Substitutions in an antibody Fv directed at a Fibrobacter NADAR domain-containing protein

The target is a NADAR domain-containing protein from Fibrobacter. The site consists of helical surfaces and adjoining loops, where hydrophobic patches lie beside charged side chains.

Target sequence: MPIKVTDKHVFFYHEWLSNFWNAPFEYKGRTFFCNEQAFMWEKAVLFGDKVMEEKILVASTPQEAKRLGRKVTPFDKEKWDSVRYQVMLDINYAKYSQVEDCKNRLLDPEFDGHAFVEASPRDRIWGIGLSVTNPNIDDPANWRGAISLERSSPRFATGWSRKRILRSPTVHFPIFSKQII

Starting Fv sequence: VH: EVQLQESGPSLVKPSQTLSLTCSVTGDSITNSIWSWIRKFPGNKLEYMGYIYNKGDTYYHPSLKSRISITRDTSKNQYYLQLNSVTTEDTATYYCASDIKNVWGAGTTVTVSS VL: DIVLTQSPATLSVTPGDSVSLSCRASQSIYNILHWYQQKSHESPRLLIKYAKKSVSGIPSRFSGSGSGTDFTLSINSVETEDFGMYFCQQDLYFKSTFGGGTKLEIK

Structure prediction before any mutation:
């Protein structure tokens, strides 16, 4: 149930691919315990919210980091939307370059050439609005929510593999996250 | 359509305070980031600072001891004060909406004895 | 401060020519770079936002490219109303800096 592999996609929910997964890593000179914490910290830094920067750094759960990030002020949605995908890619590069267990799972030959997709039946903002057991899950036309609209674009939904991660430090890989929107 | 217009003196003596007003139409000054930018005679631009929604401010470190940005929401205006001016403060001063990327026409201020 | 270096300082062209203006950042600014046109005695006019994003009311002959540190404004088939100053602005962290400008003038 947590992971489904098809010809084109690896669908996941609440697993080691999640932005909430506890896996400490170094990013921009600091230790973060999950992607969500680093992502919300970057948001606070981008908008100059020193109070939220400090609170996010000491947050103890991904849910707390997310809640604090929603309070970042000043906030410019267009500015955040323009950079947040690249920010998450940079964070994931740092995580998967450092966390050996996650790196080894990501580089499983079975996943070569696949896109990674969050199959969240309840999260239509970040996930695709379908469970891993849904028979229509592999067709992007059936995906729901803001992330699924982006995933219908060739530029977003595909195009990375474990080989690109190993061979190029500038290679970005697309992932789905509650915080990408 | 958002429009911004600067007003104030064109000549200020050294050691005095430069005071400028930005009048905004087409949007509320409580809804955005409102800034002051100046252009020196050599065409160099300097971002001076901003005021945001709840009255929070940012000031460029080089100006922090001398600059104040304030507002009057009932008039939909915000203000620049620059204390202890010298001839090096001679510039064209612009107000701007950072989120909308819209600038006023500018007002030239000369600091001279 | 993040330094933006524009080149060339002056570009002399004939109407109908196509041109490219460069802006280089001293560090990565993602795509948070905006292009402006300023004609004499006018306020700056936004042409391109976030490196590549079109602005309503701006002619399609203006386009932007680049990310990270190297950015380009392109004008396809320059028209007589296009002559003036062009400058780039970075707005990473709401602490804007500006390029020195490129003057586009008639040959």
């Amino acid at each position: 149930m947590p992971i489904k592999v098809t010809d084109k996609h690896v669908f996941f929910y609440h697993e080691w691919l999640s932005n909430f997964w506890n896996a400490p890593f170094e990013y921009k000179g600091r230790t973060f315990f999950c992607n969500e914490q680093a992502f919300m910290w970057e948001k606070a830094v981008l908008f100059g919210d020193k109070v939220m920067e400090e609170k996010i750094l000491v947050a103890s759960t991904p849910q707390e980091a997310k809640r604090l990030g929603r309070k970042v002020t000043p906030f410019d949605k267009e500015k955040w939307d323009s950079v947040r995908y690249q920010v998450m890619l940079d964070i994931n590069y740092a995580k998967y370059s450092q966390v050996e267990d996650c790196k080894n799972r990501l580089l499983d030959p079975e996943f070569d050439g696949h896109a990674f997709v969050e199959a969240s039946p309840r999260d239509r903002i970040w996930g695709i609005g379908l469970s891993v057991t849904n028979p229509n899950i592999d067709d992007p036309a059936n995906w729901r929510g803001a992330i699924s609209l982006e995933r219908s674009s060739p530029r977003f939904a595909t195009g990375w593999s474990r080989k690109r991660i190993l061979r190029s430090p500038t290679v970005h890989f697309p992932i789905f996250s509650k915080q990408i929107i | 359509e958002v429009q911004l217009q600067e007003s104030g003196p064109s000549l200020v003596k050294p050691s005095q305070t430069l005071s400028l007003t930005c009048s905004v139409t087409g949007d509320s000054i409580t809804n955005s980031i409102w800034s002051w930018i100046r252009k020196f005679p050599g065409n160099k631009l300097e971002y001076m600072g901003y005021i945001y929604n709840k009255g929070d401010t940012y000031y460029h470190p080089s100006l922090k001891s001398r600059i104040s940005i304030t507002r009057d929401t009932s008039k939909n205006q915000y203000y620049l004060q620059l204390n202890s001016v010298t001839t090096e403060d001679t510039a064209t001063y612009y107000c701007a909406s950072d989120i909308k990327n819209v600038w006023g026409a500018g007002t030239t201020v000369t600091v001279s004895s | 401060d993040i330094v933006l270096t524009q080149s060339p300082a002056t570009l002399s062209v004939t109407p109908g020519d196509s041109v490219s203006l460069s802006c280089r950042a001293s560090q990565s600014i993602y795509n948070i770079l905006h292009w402006y046109q300023q004609k004499s005695h006018e306020s700056p006019r936004l042409l391109i936002k976030y490196a590549k994003k079109s602005v309503s009311g701006i002619p399609s002959r203006f386009s932007g490219s680049g990310s990270g540190t190297d950015f380009t404004l392109s004008i396809n088939s320059v028209e007589t109303e296009d002559f003036g100053m062009y400058f780039c602005q970075q707005d990473l962290y709401f602490k804007s800096t500006f390029g020195g400008g490129t003057k586009l003038e008639i040959k």

All structures and outcomes described here come from computation rather than measurement. Numbering is sequential along each chain and follows no antibody numbering scheme.

In the starting model, the light chain covers the target helix bearing E78, K79, S82 and V83 and reaches a hydrophobic patch at target V45, L46 and F47. The heavy chain meets the target loop at P74 and D76. Each trial modifies the incumbent, the best design so far, and is compared with it.

Trial 1. Light-chain D91Y, L92D and F94V alter CDR-L3. The D91 backbone hydrogen-bonds to target K79, L92 grazes target L46 and K79, and F94 rests against target F47, P74 and K79. Against the incumbent, the prediction is far worse. No reliable pose emerges, so the new contacts are unknown. Valine may be too short to replace the phenyl ring, although its effect is not isolated.

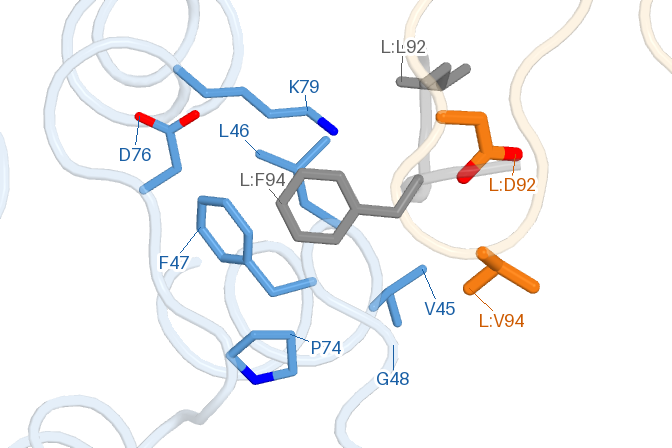
Overlay of light-chain F94V and L92D near target L46, F47 and K79, with old side chains gray, new ones orange and target residues blue. Here and below, any dashes link polar atoms that lie close in one sampled model; the text goes by what most predictions agree on, which may be fewer bonds.

Trial 2. Light-chain Y30A, D91E and L92T are combined. Y30, in CDR-L1, lies across target V83, Q86 and V87, while the other two adjoin target K79. The variant's predicted affinity sinks far below that of the incumbent. Its placement is uncertain, but alanine plausibly leaves bare the helical surface that tyrosine covers.

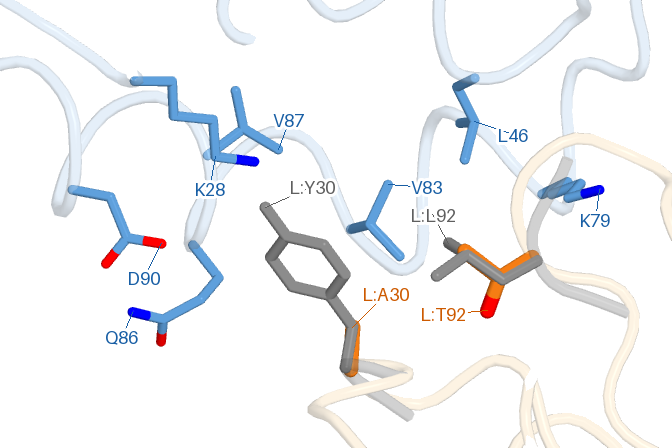
Overlay of light-chain Y30A and L92T near target L46, V83, Q86 and V87.

Trial 3. Heavy-chain Y50L accompanies light-chain Y50Q and F94E. The heavy-chain tyrosine has no persistent contact, whereas light-chain Y50, in CDR-L2, lies against target E78, K79 and S82, and light-chain F94 meets target F47, P74 and K79. In summary, the set is a large predicted setback. No dependable pose results. Exchanging two contacting rings for flexible polar groups probably sacrifices packing, and glutamate would bring charge to a hydrophobic patch.

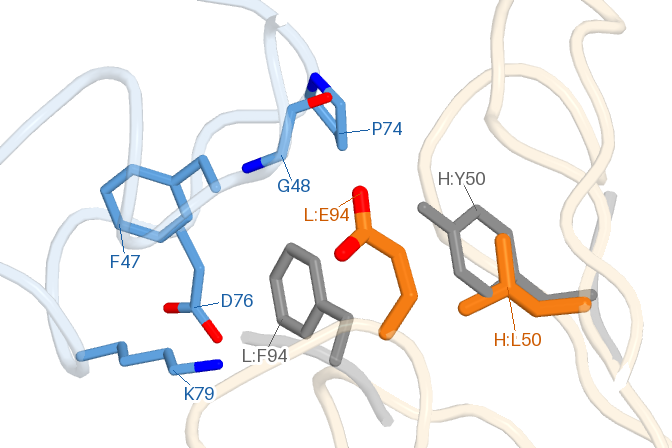
Overlay of light-chain F94E and heavy-chain Y50L near target F47, P74 and K79.

Trial 4. Heavy-chain Y52T and light-chain Y50G replace two tyrosines, the first in CDR-H2 against target P74, the second against target E78, K79 and S82. The pair seems to hurt modelled binding severely, and the complex cannot be placed with confidence. Glycine offers the helix no side chain and may loosen CDR-L2, but either substitution could be responsible.

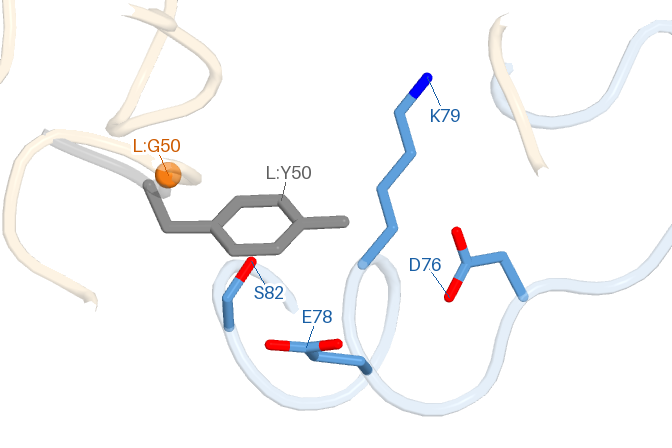
Light-chain Y50G beside target D76, E78, K79 and S82.

Trial 5. Heavy-chain Y52N and I99V join light-chain N31Y and L92V. Heavy-chain Y52 and I99 (CDR-H3) contact target P74 and D76, respectively. Light-chain N31 hydrogen-bonds to the backbone of target S82, and light-chain L92 brushes target L46 and K79. Carrying these substitutions, the binder is predicted to interact more weakly than the incumbent. The new contacts are unresolved, though a bulky tyrosine may fit poorly where asparagine approaches the target backbone.

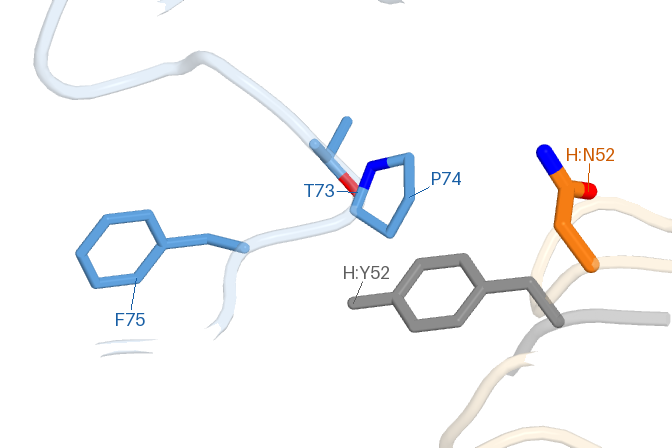
Heavy-chain Y52N beside target T73, P74 and F75.

Trial 6. Heavy-chain I33V, at a CDR-H1 contact with target P74, comes with light-chain D91G, Y93K and F94Y. Light-chain Y93 covers target V45 and L46, while light-chain D91 and F94 both engage target K79. If the binder takes on this set, its engagement is expected to be roughly preserved, and the starting design remains the incumbent. Light-chain G91 keeps the backbone hydrogen bond, which needs no side chain. Light-chain K93 has no stable contact, and light-chain Y94 and heavy-chain V33 touch their partners only lightly. These sparser contacts do not explain the level outcome.

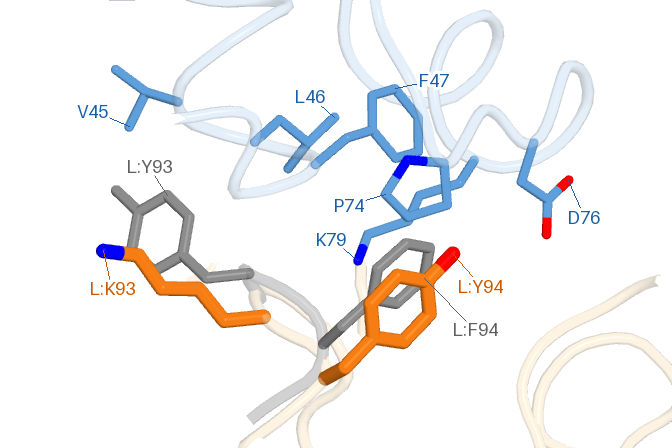
Light-chain F94Y and Y93K beside target V45, L46, F47 and P74.

Trial 7. Light-chain N31H and I32Y change neighbours in CDR-L1. N31 bonds to the target S82 backbone, and I32 sits against target K79 and V83. Relative to the incumbent, the computed result is far worse. No trustworthy pose is available, but two larger rings may crowd a loop that lies close to the helix.

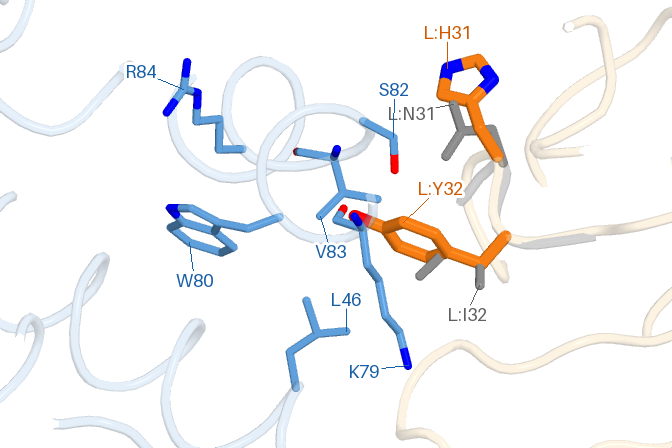
Overlay of light-chain I32Y and N31H near target K79, S82 and V83.

Trial 8. Light-chain K49R and Y50R introduce adjacent arginines. Framework residue K49 forms a salt bridge with target E78, and Y50 covers target E78, K79 and S82. The variant's computed affinity falls far below the incumbent's, and its pose is undetermined. Because K49R conserves charge, the likelier cause is the exchange of a ring for a cation beside target K79.

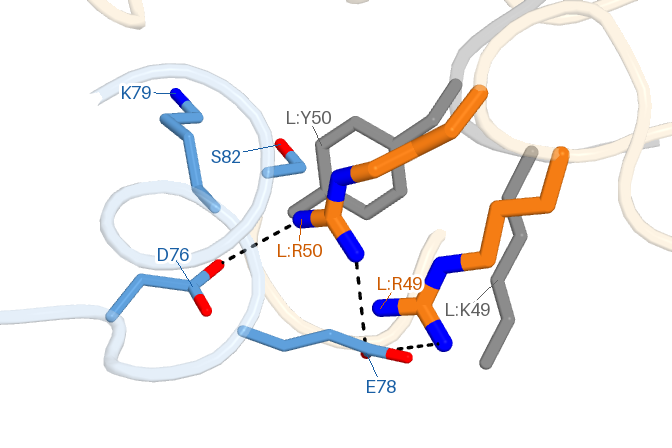
Light-chain Y50R and K49R beside target D76, E78, K79 and S82.

Trial 9. Light-chain N31E, I32Y, Y50R and Y93V span all three CDRs. The first three original residues contact the target helix between E78 and V83, and Y93 contacts target V45 and L46. Overall, the prediction is a large setback, without a reliable pose. I32Y and Y50R recur from trials 7 and 8, which casts suspicion on both without separating them.

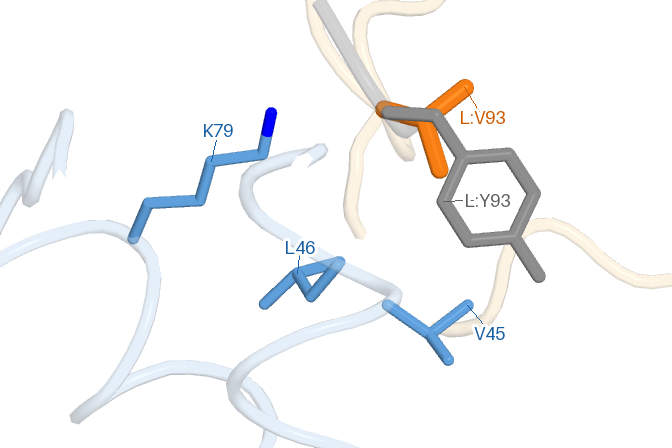
Overlay of light-chain Y93V near target V45, L46 and K79.

Trial 10. Heavy-chain I33L, at the contact with target P74, accompanies light-chain N31L, Y50T and D91W. N31 and D91 hydrogen-bond to target S82 and K79, respectively, and Y50 lies against both. The combination appears very damaging to predicted binding. The geometry is unsettled, but leucine cannot make asparagine's side-chain hydrogen bonds, and threonine would cover less helix than tyrosine.

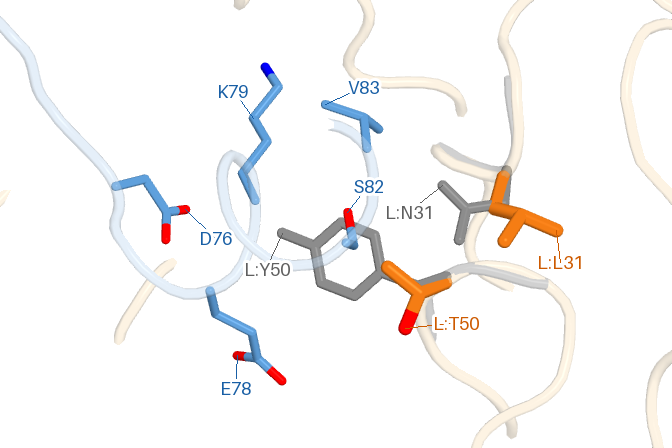
Overlay of light-chain Y50T and N31L near target E78, K79, S82 and V83.

Trial 11. Light-chain K49Q and F94L replace the lysine paired with target E78 and the ring against target F47, P74 and K79. With both, the binder forms a modelled interaction far weaker than the incumbent's. No pose is well supported. Loss of the charge pair, of aromatic packing, or of both may account for this.

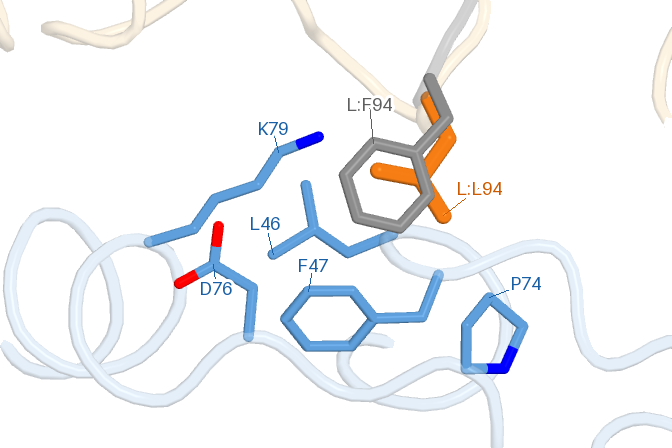
Overlay of light-chain F94L near target F47, P74 and K79.

Trial 12. Heavy-chain S32G and Y52N join light-chain K53R. Heavy-chain S32 has no lasting contact, heavy-chain Y52 rests on target P74, and light-chain K53 forms a salt bridge with target E78. If the binder adopts these substitutions, its engagement is predicted to be enhanced, and the variant becomes the incumbent. Light-chain R53 keeps the salt bridge and adds packing against target E78. Heavy-chain G32 and N52 only graze target P74, but heavy-chain N53 now lies against it and hydrogen-bonds to target T73, which heavy-chain K54 also contacts. Light-chain F94 loses its packing with target P74. Smaller residues may let CDR-H2 settle against the target loop, although Y52N also occurs in unfavorable trial 5 and cannot be credited alone.

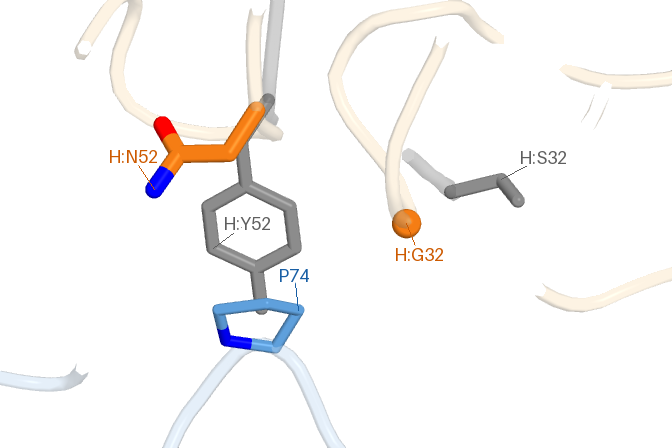
Overlay of heavy-chain Y52N and S32G near target P74.

Trial 13. Light-chain I32T and V55A are paired. I32 presses against target K79 and V83, while V55, in CDR-L2, makes no consistent contact. Against the incumbent, the prediction is better, and both are carried forward. Light-chain T32 lightly touches target K79, S82 and V83, and light-chain A55 remains without a partner. The contacts offer no clear explanation, though a preference for less bulk at light-chain position 32 would also fit both I32Y trials.

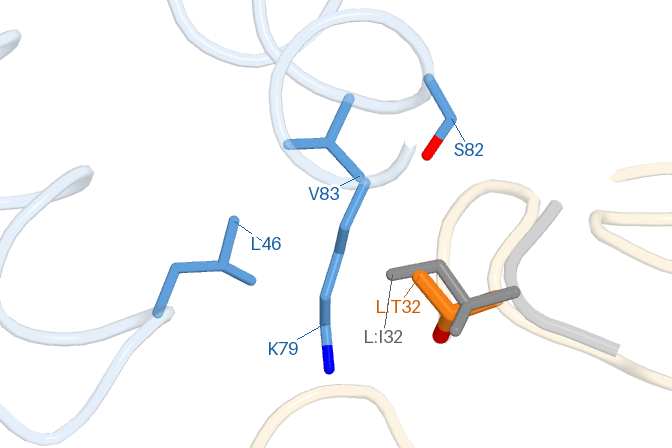
Light-chain I32T beside target L46, K79, S82 and V83.

Trial 14. Heavy-chain I33V and N101L accompany light-chain N31G and K52N. Heavy-chain I33 contacts target P74, light-chain N31 now only skims target S82, and the other two have no regular partner. The variant's predicted affinity rises above that of the incumbent, which it replaces. Heavy-chain V33 retains its contact, and light-chain G31 forms a backbone-to-backbone hydrogen bond with target S82. The other two still make no stable contact. Hydrogen bonds from light-chain Y50 to target D76 and from the light-chain L92 backbone to target K79 disappear. Glycine may permit a closer backbone approach, consistent with the setbacks involving larger residues here, but its contribution is not isolated.

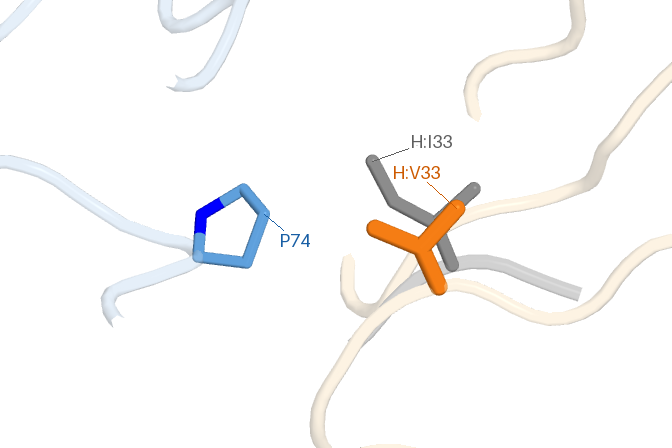
Heavy-chain I33V beside target P74.

Trial 15. Light-chain G31P, Y50D, L92N and Y93R are combined. G31 bonds to target S82, Y50 covers target E78, K79 and S82, L92 grazes target L46, K79 and V83, and Y93 covers target V45 and L46. Taken together, they are a large computed setback. The pose shifts: on the light chain, P31 meets target V83, D50 contacts and hydrogen-bonds to target S82, N92 disengages, and R93 retains only target V45. Light-chain Y30 trades packing against target Q86 for a hydrogen bond to target E42, light-chain K49 loses packing against target E78, and light-chain D91 loses its backbone bond to target K79. Proline's rigid backbone, which lacks an amide hydrogen, and the missing rings plausibly disturb the fit.

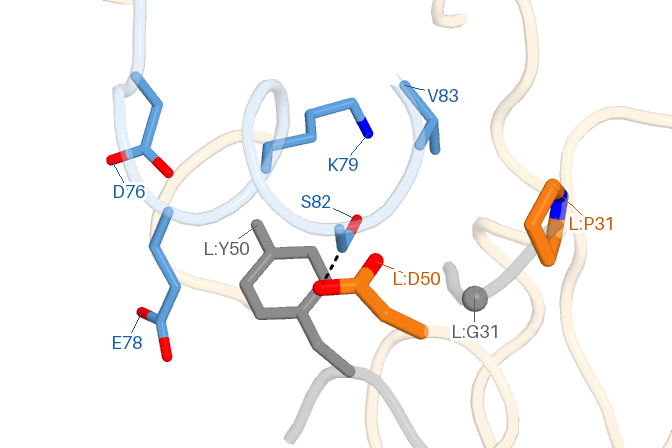
Light-chain Y50D and G31P beside target E78, K79, S82 and V83.

Trial 16. Heavy-chain G32A, at a marginal contact with target P74, joins light-chain D91E and L92Y. In the incumbent, D91 holds target K79 through both a backbone hydrogen bond and a salt bridge, and L92 brushes target L46, K79 and V83. The set seems to hurt predicted binding. Heavy-chain A32 makes no stable contact, and light-chain E91 keeps only the backbone bond. Light-chain Y92 gains packing against target L46, and light-chain Y30 a hydrogen bond to target D90. These apparently fail to compensate, perhaps because the longer glutamate misplaces its charge.

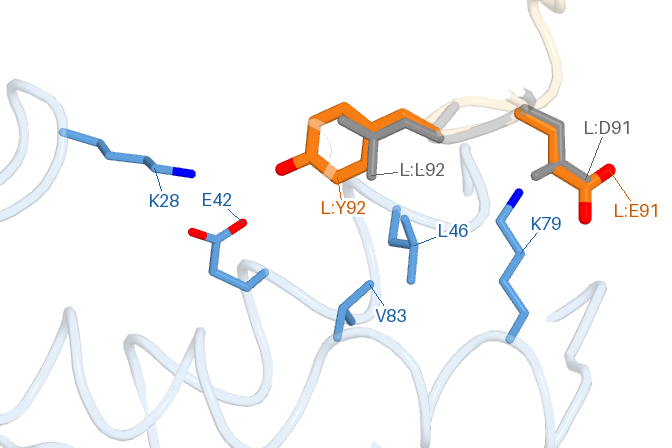
Light-chain L92Y and D91E beside target L46, K79 and V83.

Trial 17. Heavy-chain G32F, next to target P74, comes with light-chain R53I, Y93M and F94L. R53 pairs with target E78, Y93 covers target V45 and L46, and F94 contacts target F47 and K79. Carrying these, the binder is expected to interact more weakly than the incumbent. Light-chain I53 cannot form the salt bridge, light-chain M93 only skims its patch, and light-chain L94 keeps target F47 alone. Heavy-chain F32 grazes target P74 and F75, while heavy-chain V33 loses its packing. Reduced charge pairing and aromatic coverage probably both contribute.

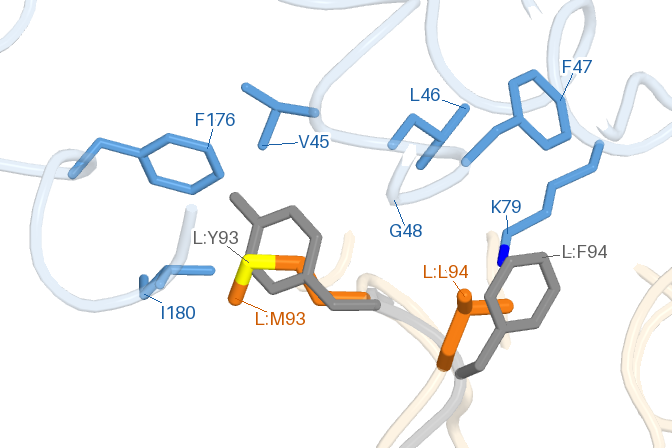
Light-chain F94L and Y93M beside target V45, L46, F47 and K79.

The best design is that of trial 14, predicted to bind far better than the start and modelled with a confident interface. It carries heavy-chain S32G, I33V, Y52N and N101L, and light-chain N31G, I32T, K52N, K53R and V55A.

Final Fv sequence: VH: EVQLQESGPSLVKPSQTLSLTCSVTGDSITNGVWSWIRKFPGNKLEYMGYINNKGDTYYHPSLKSRISITRDTSKNQYYLQLNSVTTEDTATYYCASDIKLVWGAGTTVTVSS VL: DIVLTQSPATLSVTPGDSVSLSCRASQSIYGTLHWYQQKSHESPRLLIKYANRSASGIPSRFSGSGSGTDFTLSINSVETEDFGMYFCQQDLYFKSTFGGGTKLEIK

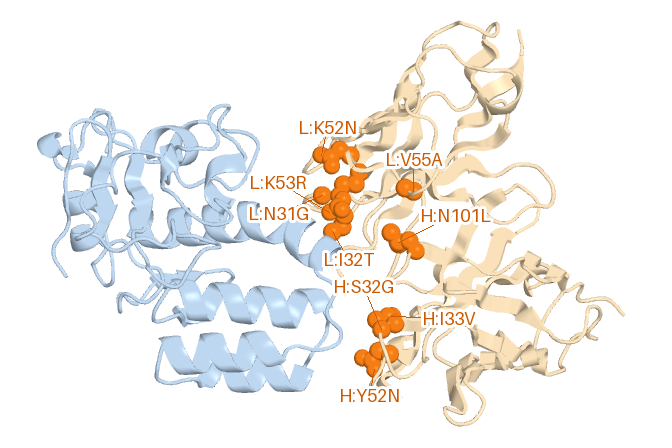
The final complex, with the target pale blue, the binder pale orange and side chains that differ from the start as orange spheres.

Because every trial combines substitutions, preferences at single positions are inferences. The predictions favor light-chain aromatics: Y30 over target V83, Q86 and V87, Y50 over target E78, K79 and S82, and F94 against target F47 and K79. Light-chain Y93 covers target V45 and L46 but appears more replaceable. They also favor complementary charges, with light-chain K49 and R53 at target E78, light-chain D91 at target K79, and heavy-chain K54 at target D49.

Small residues appear to suit light-chain positions 31 and 32, where the backbone approaches target S82. Along the target loop, the favored heavy-chain arrangement has compact residues at 32 and 52, N53 and K54 hydrogen-bonding to target T73, and aliphatic V33 and I99 against target P74 and D76. The predictions argue against adding bulk at light-chain 31 or 32, removing the rings at light-chain 30, 50 or 94, and neutralizing the partners of target E78.